# Antibody Fv variants against a Eubacteriales heavy-metal-associated domain-containing protein

Target (residues cited without a prefix): MTKYKIKIDGMGCQKCVDNVERAFAGDGRIKQYEVKVGEAIVECDLTKEELKDLIDDAGYDLETVEEIEKM

Starting Fv (heavy chain H: and light chain L:, each numbered sequentially): VH: QVQLKQSDAELVKPGASVKISCKASGYTSNSYLMHWVKQKPEQGLDWIGYIGSESGSTKYNEKFKDKVTLTADKSSSTASMHLNSLTSEDSAVYFCKRKEDRLRYWGQGTTLTVSS VL: DILMTQSHKFMSTSVGDRVSITCKASQDIYLPVAWYQQKPGRSPKVLIYSASNRDTGVPDRFTGSGSGTDFTLTISNVQSEDLTDYFCQQTIVPPFTFGVGTKLELK

The two are predicted to dock like this:
Amino acid sequence: MTKYKIKIDGMGCQKCVDNVERAFAGDGRIKQYEVKVGEAIVECDLTKEELKDLIDDAGYDLETVEEIEKM
Amino acid sequence: QVQLKQSDAELVKPGASVKISCKASGYTSNSYLMHWVKQKPEQGLDWIGYIGSESGSTKYNEKFKDKVTLTADKSSSTASMHLNSLTSEDSAVYFCKRKEDRLRYWGQGTTLTVSS
Amino acid sequence: DILMTQSHKFMSTSVGDRVSITCKASQDIYLPVAWYQQKPGRSPKVLIYSASNRDTGVPDRFTGSGSGTDFTLTISNVQSEDLTDYFCQQTIVPPFTFGVGTKLELK
């Protein structure tokens, strides 16, 4: 279980926030999330590689990933 | 820019094991998922699983978890798929694929024929 | 597992026509849907990702649309090279399932 702070490129509006939230909600490995325009905080059982893949499939680019807590 | 080259076609007997490899070349990031896909002419495409190039973390389709083992060698930029206990149902074309940012790359495919 | 249904295994068209290929998800997946073109003996080629985004180099005549459960690939001004197989795939949750494909044929 890892808590990440991520920056997401191509995410310019509230509709983009909704799109990313639906991608997170559909993945059981995502435990908690807070999504804002251009960034998110995510608590999950995913690697950085898996997060990148998930964001790319949602139509956006994962710009940076920072591990802020590991439990 | 990224090219994925898969190993040559294989003709094998039932009960054997085989390794299909996928080597990345060109400029590429170190952090990606390598996905594997099976294609049978009459059944279409099945997603097999993926492996993280850096972490080695895997995810398998339950349909293939007892058949397939995925590995990755970062130093050679090569991902491999091992299939065990081969039967005629494993005869198919197998593809590796990956993403680089928004660009999507497929290997050329590896034909596996399991014949007695 | 999410089932992706392509209701037509075969569709007939003429060069220059407009055709729409459909794909229905067994549950709400919202946007992460990809469309692939595959020619005989070749690897699949991505046309569309995230339901409506064209991949690099894909001609403007290919358009993806839909959200939720109902998705469409539309080909305007069909060319002879477009008469081949098309697959959809959901890309939201493993296992990342494909539709069985639609073969586009000359009328």

All structures and outcomes were computational predictions, and none was measured in the laboratory.

## CDR-H2 and the light-chain loops near target Asn19

H:G52R replaced a CDR-H2 glycine that grazed Glu49 in the starting design, the first parent. The variant was expected to fall far short of the parent in binding. It could not be placed reliably on the target, possibly because this site has no room for arginine.

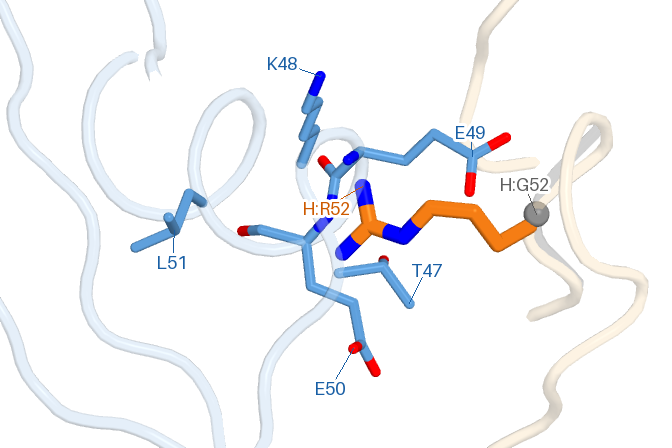
H:G52R overlaid on the parent's pose near Glu49 and Glu50, with the old residue gray, the new one orange and target residues blue. Here and below, any dashes link polar atoms that lie close in one sampled model; the text counts only contacts that most of the models share.

L:S50F replaced a CDR-L2 serine that hydrogen-bonded to the Ala58 backbone. The modelled binder held the target more loosely than the parent did. Phenylalanine lay against Asn19 and Ala58, but L:Tyr30 lost Asn19 and H:Ser31 lost Lys52. Nonpolar contact apparently did not repay the missing hydrogen bonds.

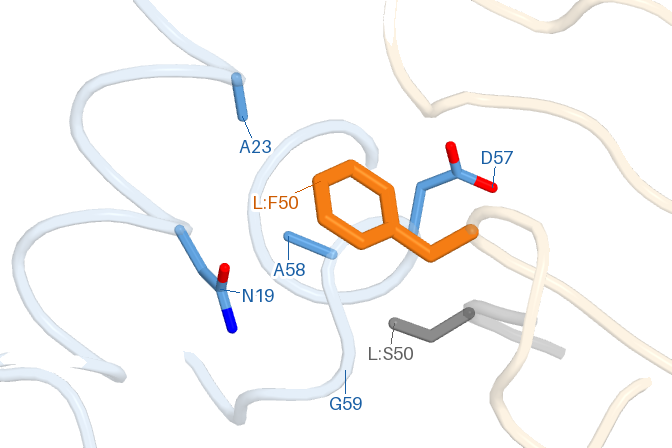
L:S50F beside target Asn19 and Ala58.

L:Y30K replaced a CDR-L1 tyrosine that hydrogen-bonded to Asn19 and rested against it and Arg22. Predicted binding remained about the same. Lysine met Gly26 instead and H:Arg102 gained Gly59, while L:Leu31 and L:Thr91 lost contacts. The changes may have balanced, and the parent was retained.

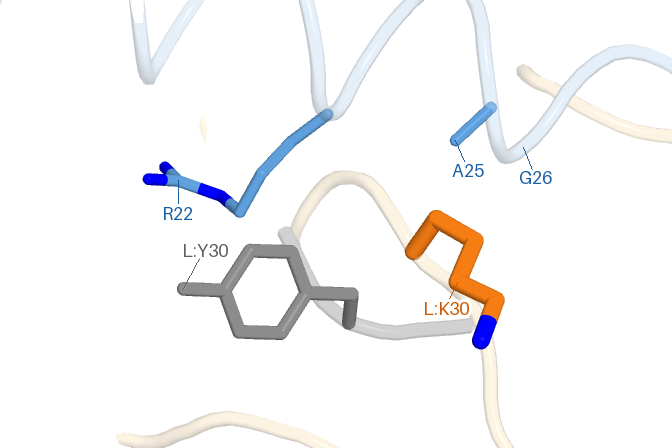
L:Y30K near target Arg22 and Gly26, with the parent overlaid on the variant's pose.

## The target's Asp57–Asp61 stretch

H:R102N/L:S50K altered both the CDR-H3 arginine salt-bridged to Asp61 and the serine bonded to Ala58. The variant was expected to bind less well than the parent. H:Asn102 made no lasting contact, L:Lys50 took over the salt bridge, and the pose shifted, separating H:His35 from Asp53. Supplying the charge from another loop seemed a poor substitute, although neither mutation was tested alone.

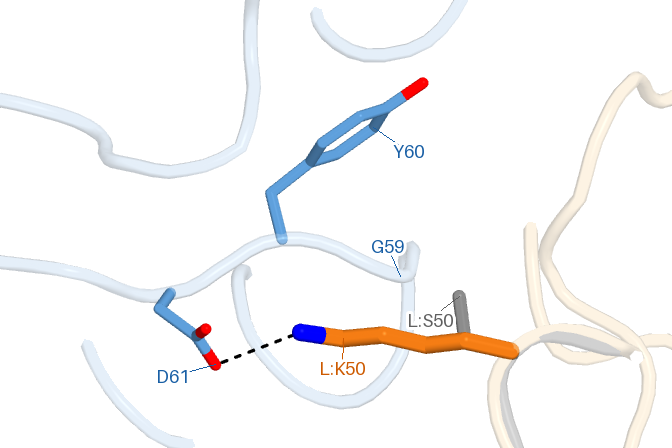
L:S50K near target Gly59, Tyr60 and Asp61, with the parent overlaid on the variant's pose.

L:P32A changed a CDR-L1 proline that only brushed Asp57. The binder's predicted hold was looser than the parent's. Alanine found no stable contact, and neighbouring L:Leu31 left Asn19. Proline restricts the backbone, so it may have served mainly to shape the loop.

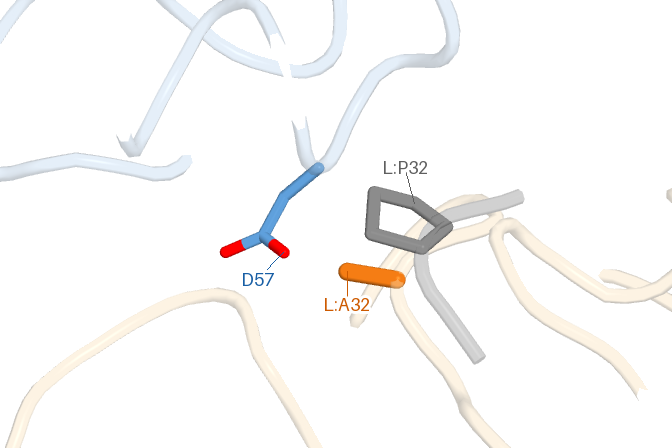
L:P32A beside target Asp57.

## Loops facing target Glu49, Lys52 and Gly26

H:S31H replaced a CDR-H1 serine whose backbone hydrogen-bonded to Lys52. Predicted binding deteriorated. Histidine merely skimmed Glu49 and Lys52, and the bond was gone, suggesting that the ring disturbed the close approach of the backbone.

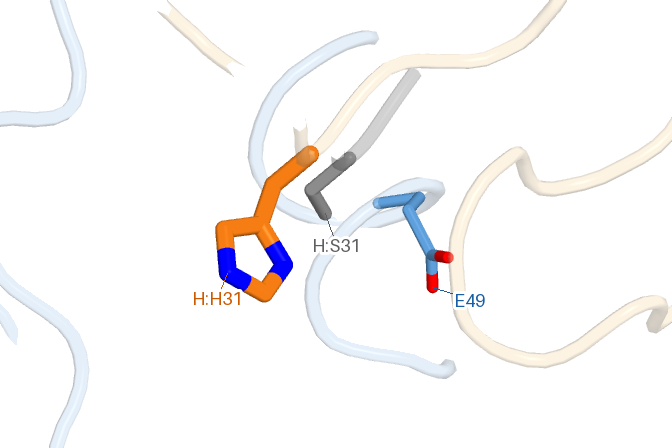
H:S31H beside target Glu49.

L:V93Y enlarged a CDR-L3 valine in marginal contact with Gly26 and Asp27. The variant was expected to fall short of the parent. Tyrosine lay against Gly26 and bonded to its backbone, but the H:Ser31–Lys52 and H:His35–Asp53 hydrogen bonds disappeared. Bulk here probably unsettled distant parts of the interface.

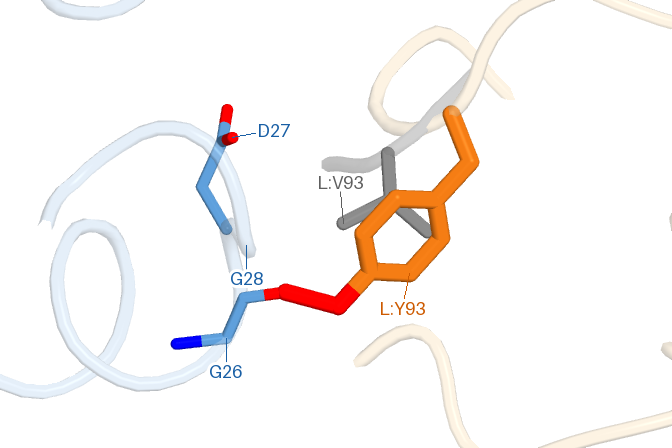
L:V93Y beside target Gly26, Asp27 and Gly28.

H:S31T/H:Y50F changed the serine bonded to Lys52 and a CDR-H2 tyrosine that hydrogen-bonded to Arg29 and Glu50. The modelled binder held on about as tightly as the parent, which was kept. Threonine preserved the backbone bond and added contact with Glu49, while phenylalanine stayed against Glu50 without the hydroxyl's bonds. A gain may have offset a loss.

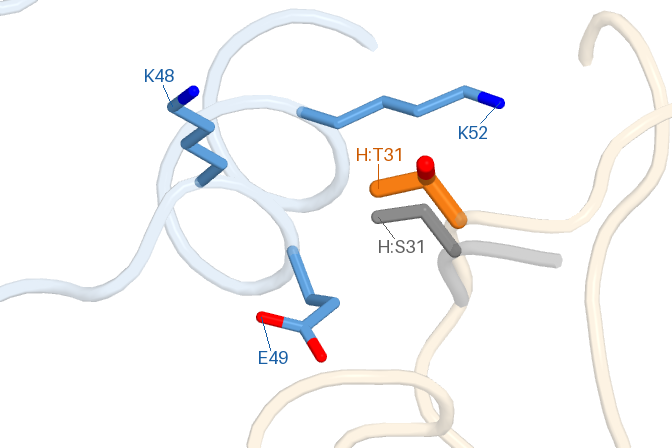
H:S31T beside target Lys48, Glu49 and Lys52.

H:E54R reversed the charge of a CDR-H2 glutamate that bonded through its backbone to Glu49, despite their like charges. Predicted binding deteriorated sharply. No reliable pose emerged, so contacts could not explain why an apparently complementary charge fared so poorly.

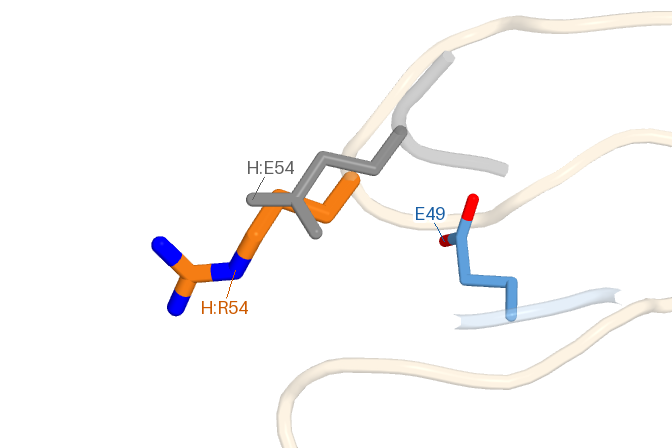
H:E54R with target Glu49.

## The light chain around target Asn19 and Ala58

L:S50L put an aliphatic side chain in place of the serine bonded to the Ala58 backbone. The variant was expected to bind far less well than the parent. Leucine contacted Asn19 and Ala58, while L:Tyr30 moved from Asn19 to Ala25 and Gly26. As with phenylalanine, the lost hydroxyl and added bulk were the likely causes.

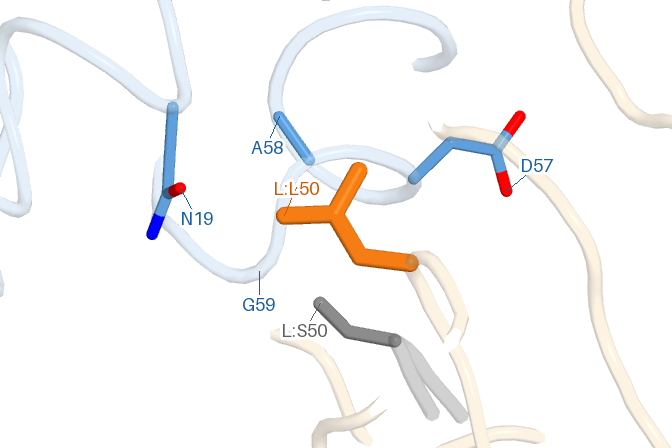
L:S50L beside target Asn19, Asp57 and Ala58.

L:Y30H exchanged the tyrosine lying against Asn19 and Arg22 for a smaller polar ring. The binder was predicted to hold the target more tightly, and it became the parent. Histidine kept both contacts and the Asn19 hydrogen bond, although L:Leu31 lost Asn19. A compact ring may suit this polar patch, but the contacts alone did not explain the gain.

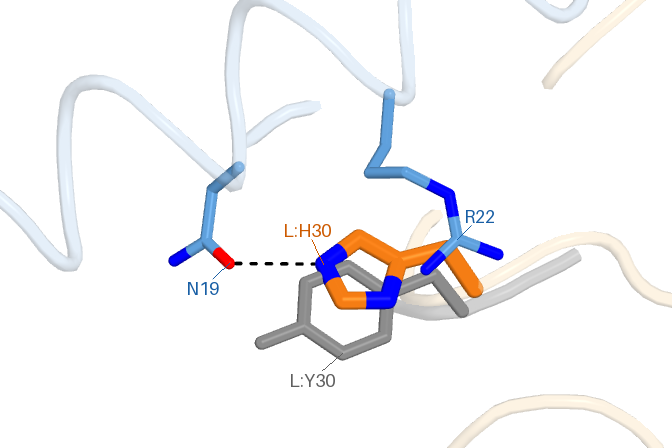
L:Y30H beside target Asn19 and Arg22.

## The target's acidic helix

H:L33I substituted an isomer for the CDR-H1 leucine seated against Glu49, Glu50 and Asp53. Computed binding worsened greatly. Isoleucine touched the same residues, but H:Lys99 no longer packed against Asp53, and H:Arg104 lost a salt bridge to Asp56. Branching nearer the backbone may have altered how CDR-H3 met the helix.

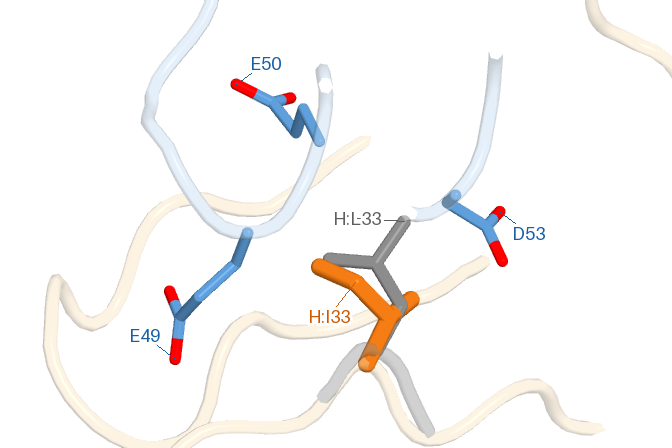
H:L33I beside target Glu49, Glu50 and Asp53.

H:Y50F/H:S53Y changed the tyrosine bonded to Arg29 and Glu50 and a serine whose backbone bonded to Glu49. The variant was expected to fall short of the parent. Those bonds vanished, and H:Tyr53 scarcely reached Glu49. The earlier tolerance of H:Y50F pointed toward bulk at H:53 as the cause, though neither mutation was isolated.

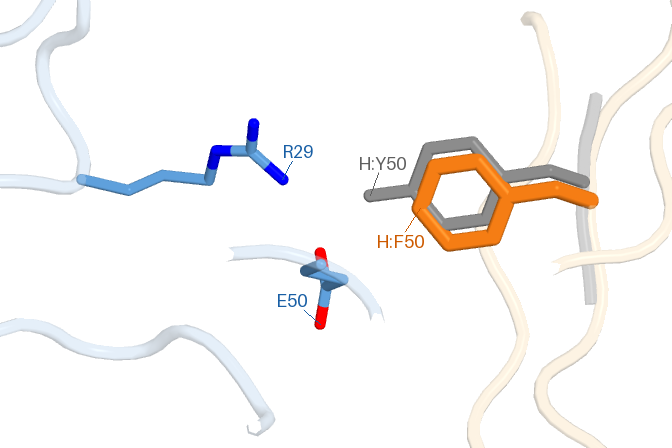
H:Y50F beside target Arg29 and Glu50.

L:P32N/L:S50Y replaced the proline bordering Asp57 and the serine bonded to Ala58. The modelled binder held on far more loosely than the parent. Asparagine had no steady partner, tyrosine lay over Asp57 and Ala58 without the serine's bond, and H:Lys99 lost packing against Asp53 and Asp56. Both positions had been sensitive individually, so both could have contributed.

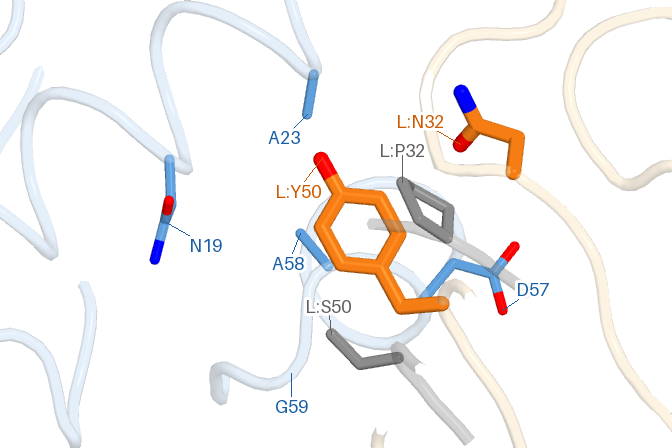
L:P32N/L:S50Y near target Asn19, Asp57 and Ala58.

## CDR-L3, CDR-L2 and CDR-H2

L:V93A trimmed the valine that lightly touched Gly26. Predicted binding improved, and the mutation was carried forward. Alanine made the same faint contact, leaving no evident explanation. Taken with the tyrosine variant, however, the result suggested a preference for a small side chain.

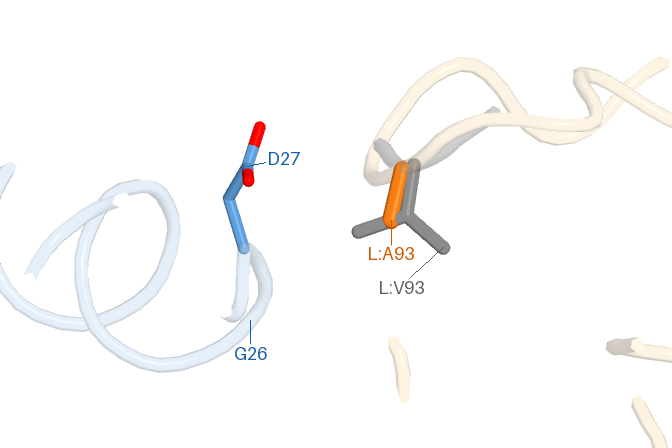
L:V93A beside target Gly26 and Asp27.

L:S50G removed the side chain that bonded to the Ala58 backbone. The variant was expected to bind less well than the parent. Glycine only grazed Asp57. Because shrinking this residue was unfavorable, as enlarging it had been, the serine's hydrogen bond probably mattered in itself.

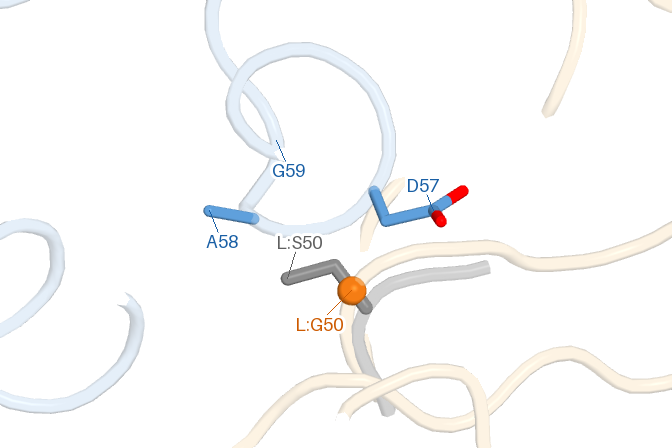
L:S50G beside target Asp57, Ala58 and Gly59.

H:S55A/H:T58I changed two CDR-H2 residues, a serine that touched Thr47 and hydrogen-bonded to Glu49, and a threonine without stable target contact. The binder's predicted hold tightened, making it the new parent. H:Ala55 and H:Ile58 only brushed Thr47 and Glu50, respectively. Nearby, however, H:Ser57 bonded to Thr47, the H:Tyr32 backbone bonded to Glu49, and H:Glu54 settled against Glu49. The loops may have seated better, through either mutation or both.

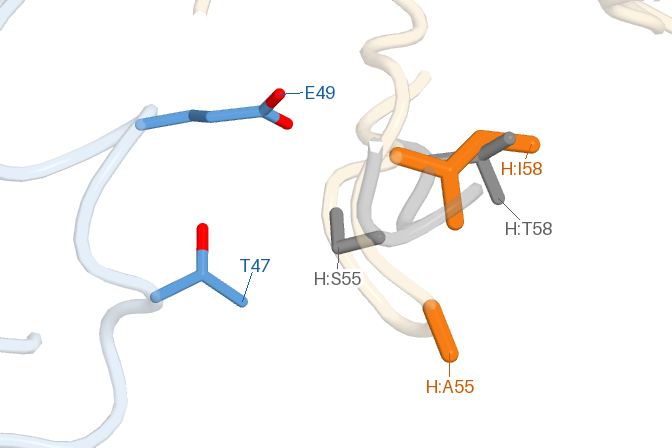
H:S55A/H:T58I near target Thr47 and Glu49.

H:D101H/L:I92V altered a CDR-H3 aspartate with no lasting target contact and a CDR-L3 isoleucine resting on Gly26. Predicted binding was essentially unchanged, and the parent was retained. Histidine remained unengaged, valine still reached Gly26, and L:Ala93 gained contact with Asp27. The similar outcome probably reflected a largely preserved interface.

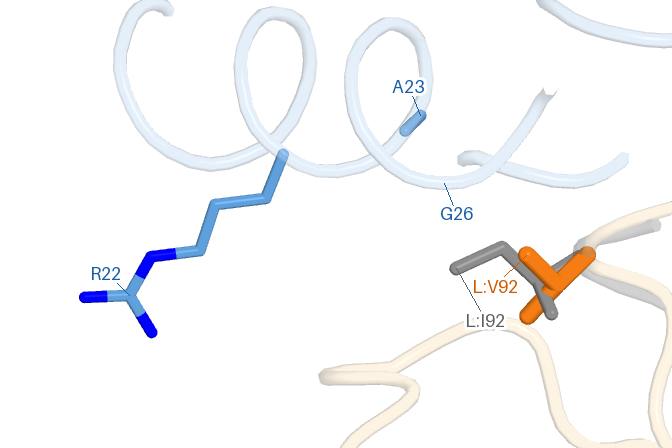
L:I92V beside target Arg22, Ala23 and Gly26.

## The interface as a whole

The best design combined L:Y30H, L:V93A and H:S55A/H:T58I. Its interface was confidently modelled, and it was predicted to bind far better than the starting Fv.

Its sequence: VH: QVQLKQSDAELVKPGASVKISCKASGYTSNSYLMHWVKQKPEQGLDWIGYIGSEAGSIKYNEKFKDKVTLTADKSSSTASMHLNSLTSEDSAVYFCKRKEDRLRYWGQGTTLTVSS VL: DILMTQSHKFMSTSVGDRVSITCKASQDIHLPVAWYQQKPGRSPKVLIYSASNRDTGVPDRFTGSGSGTDFTLTISNVQSEDLTDYFCQQTIAPPFTFGVGTKLELK

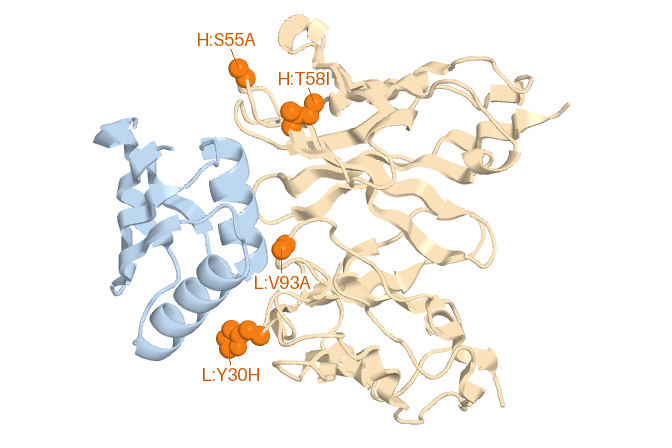
The final complex, with the target pale blue, the binder pale orange and side chains differing from the start as orange spheres.

The predictions favored a heavy chain matched to the target's acidic surface. Leucine at H:33 lay on the helix, H:His35 bonded to Asp53, and positive side chains formed salt bridges, H:Lys99 with Asp53 and Asp57 and H:Arg102 with Asp61. Around Glu49, they favored backbone hydrogen bonds and small residues, namely H:Gly52, H:Ser53, H:Ser57 and H:Ala55, the last tested only with H:Ile58. An aromatic ring at H:50 covered Glu50.

In the light chain, they favored histidine at L:30 against Asn19 and Arg22, proline at L:32, serine at L:50 for the Ala58 backbone, and alanine at L:93. They argued against every tested replacement of L:Ser50, arginine at H:52 or H:54, isoleucine at H:33, and bulky rings at H:31, L:93 and possibly H:53.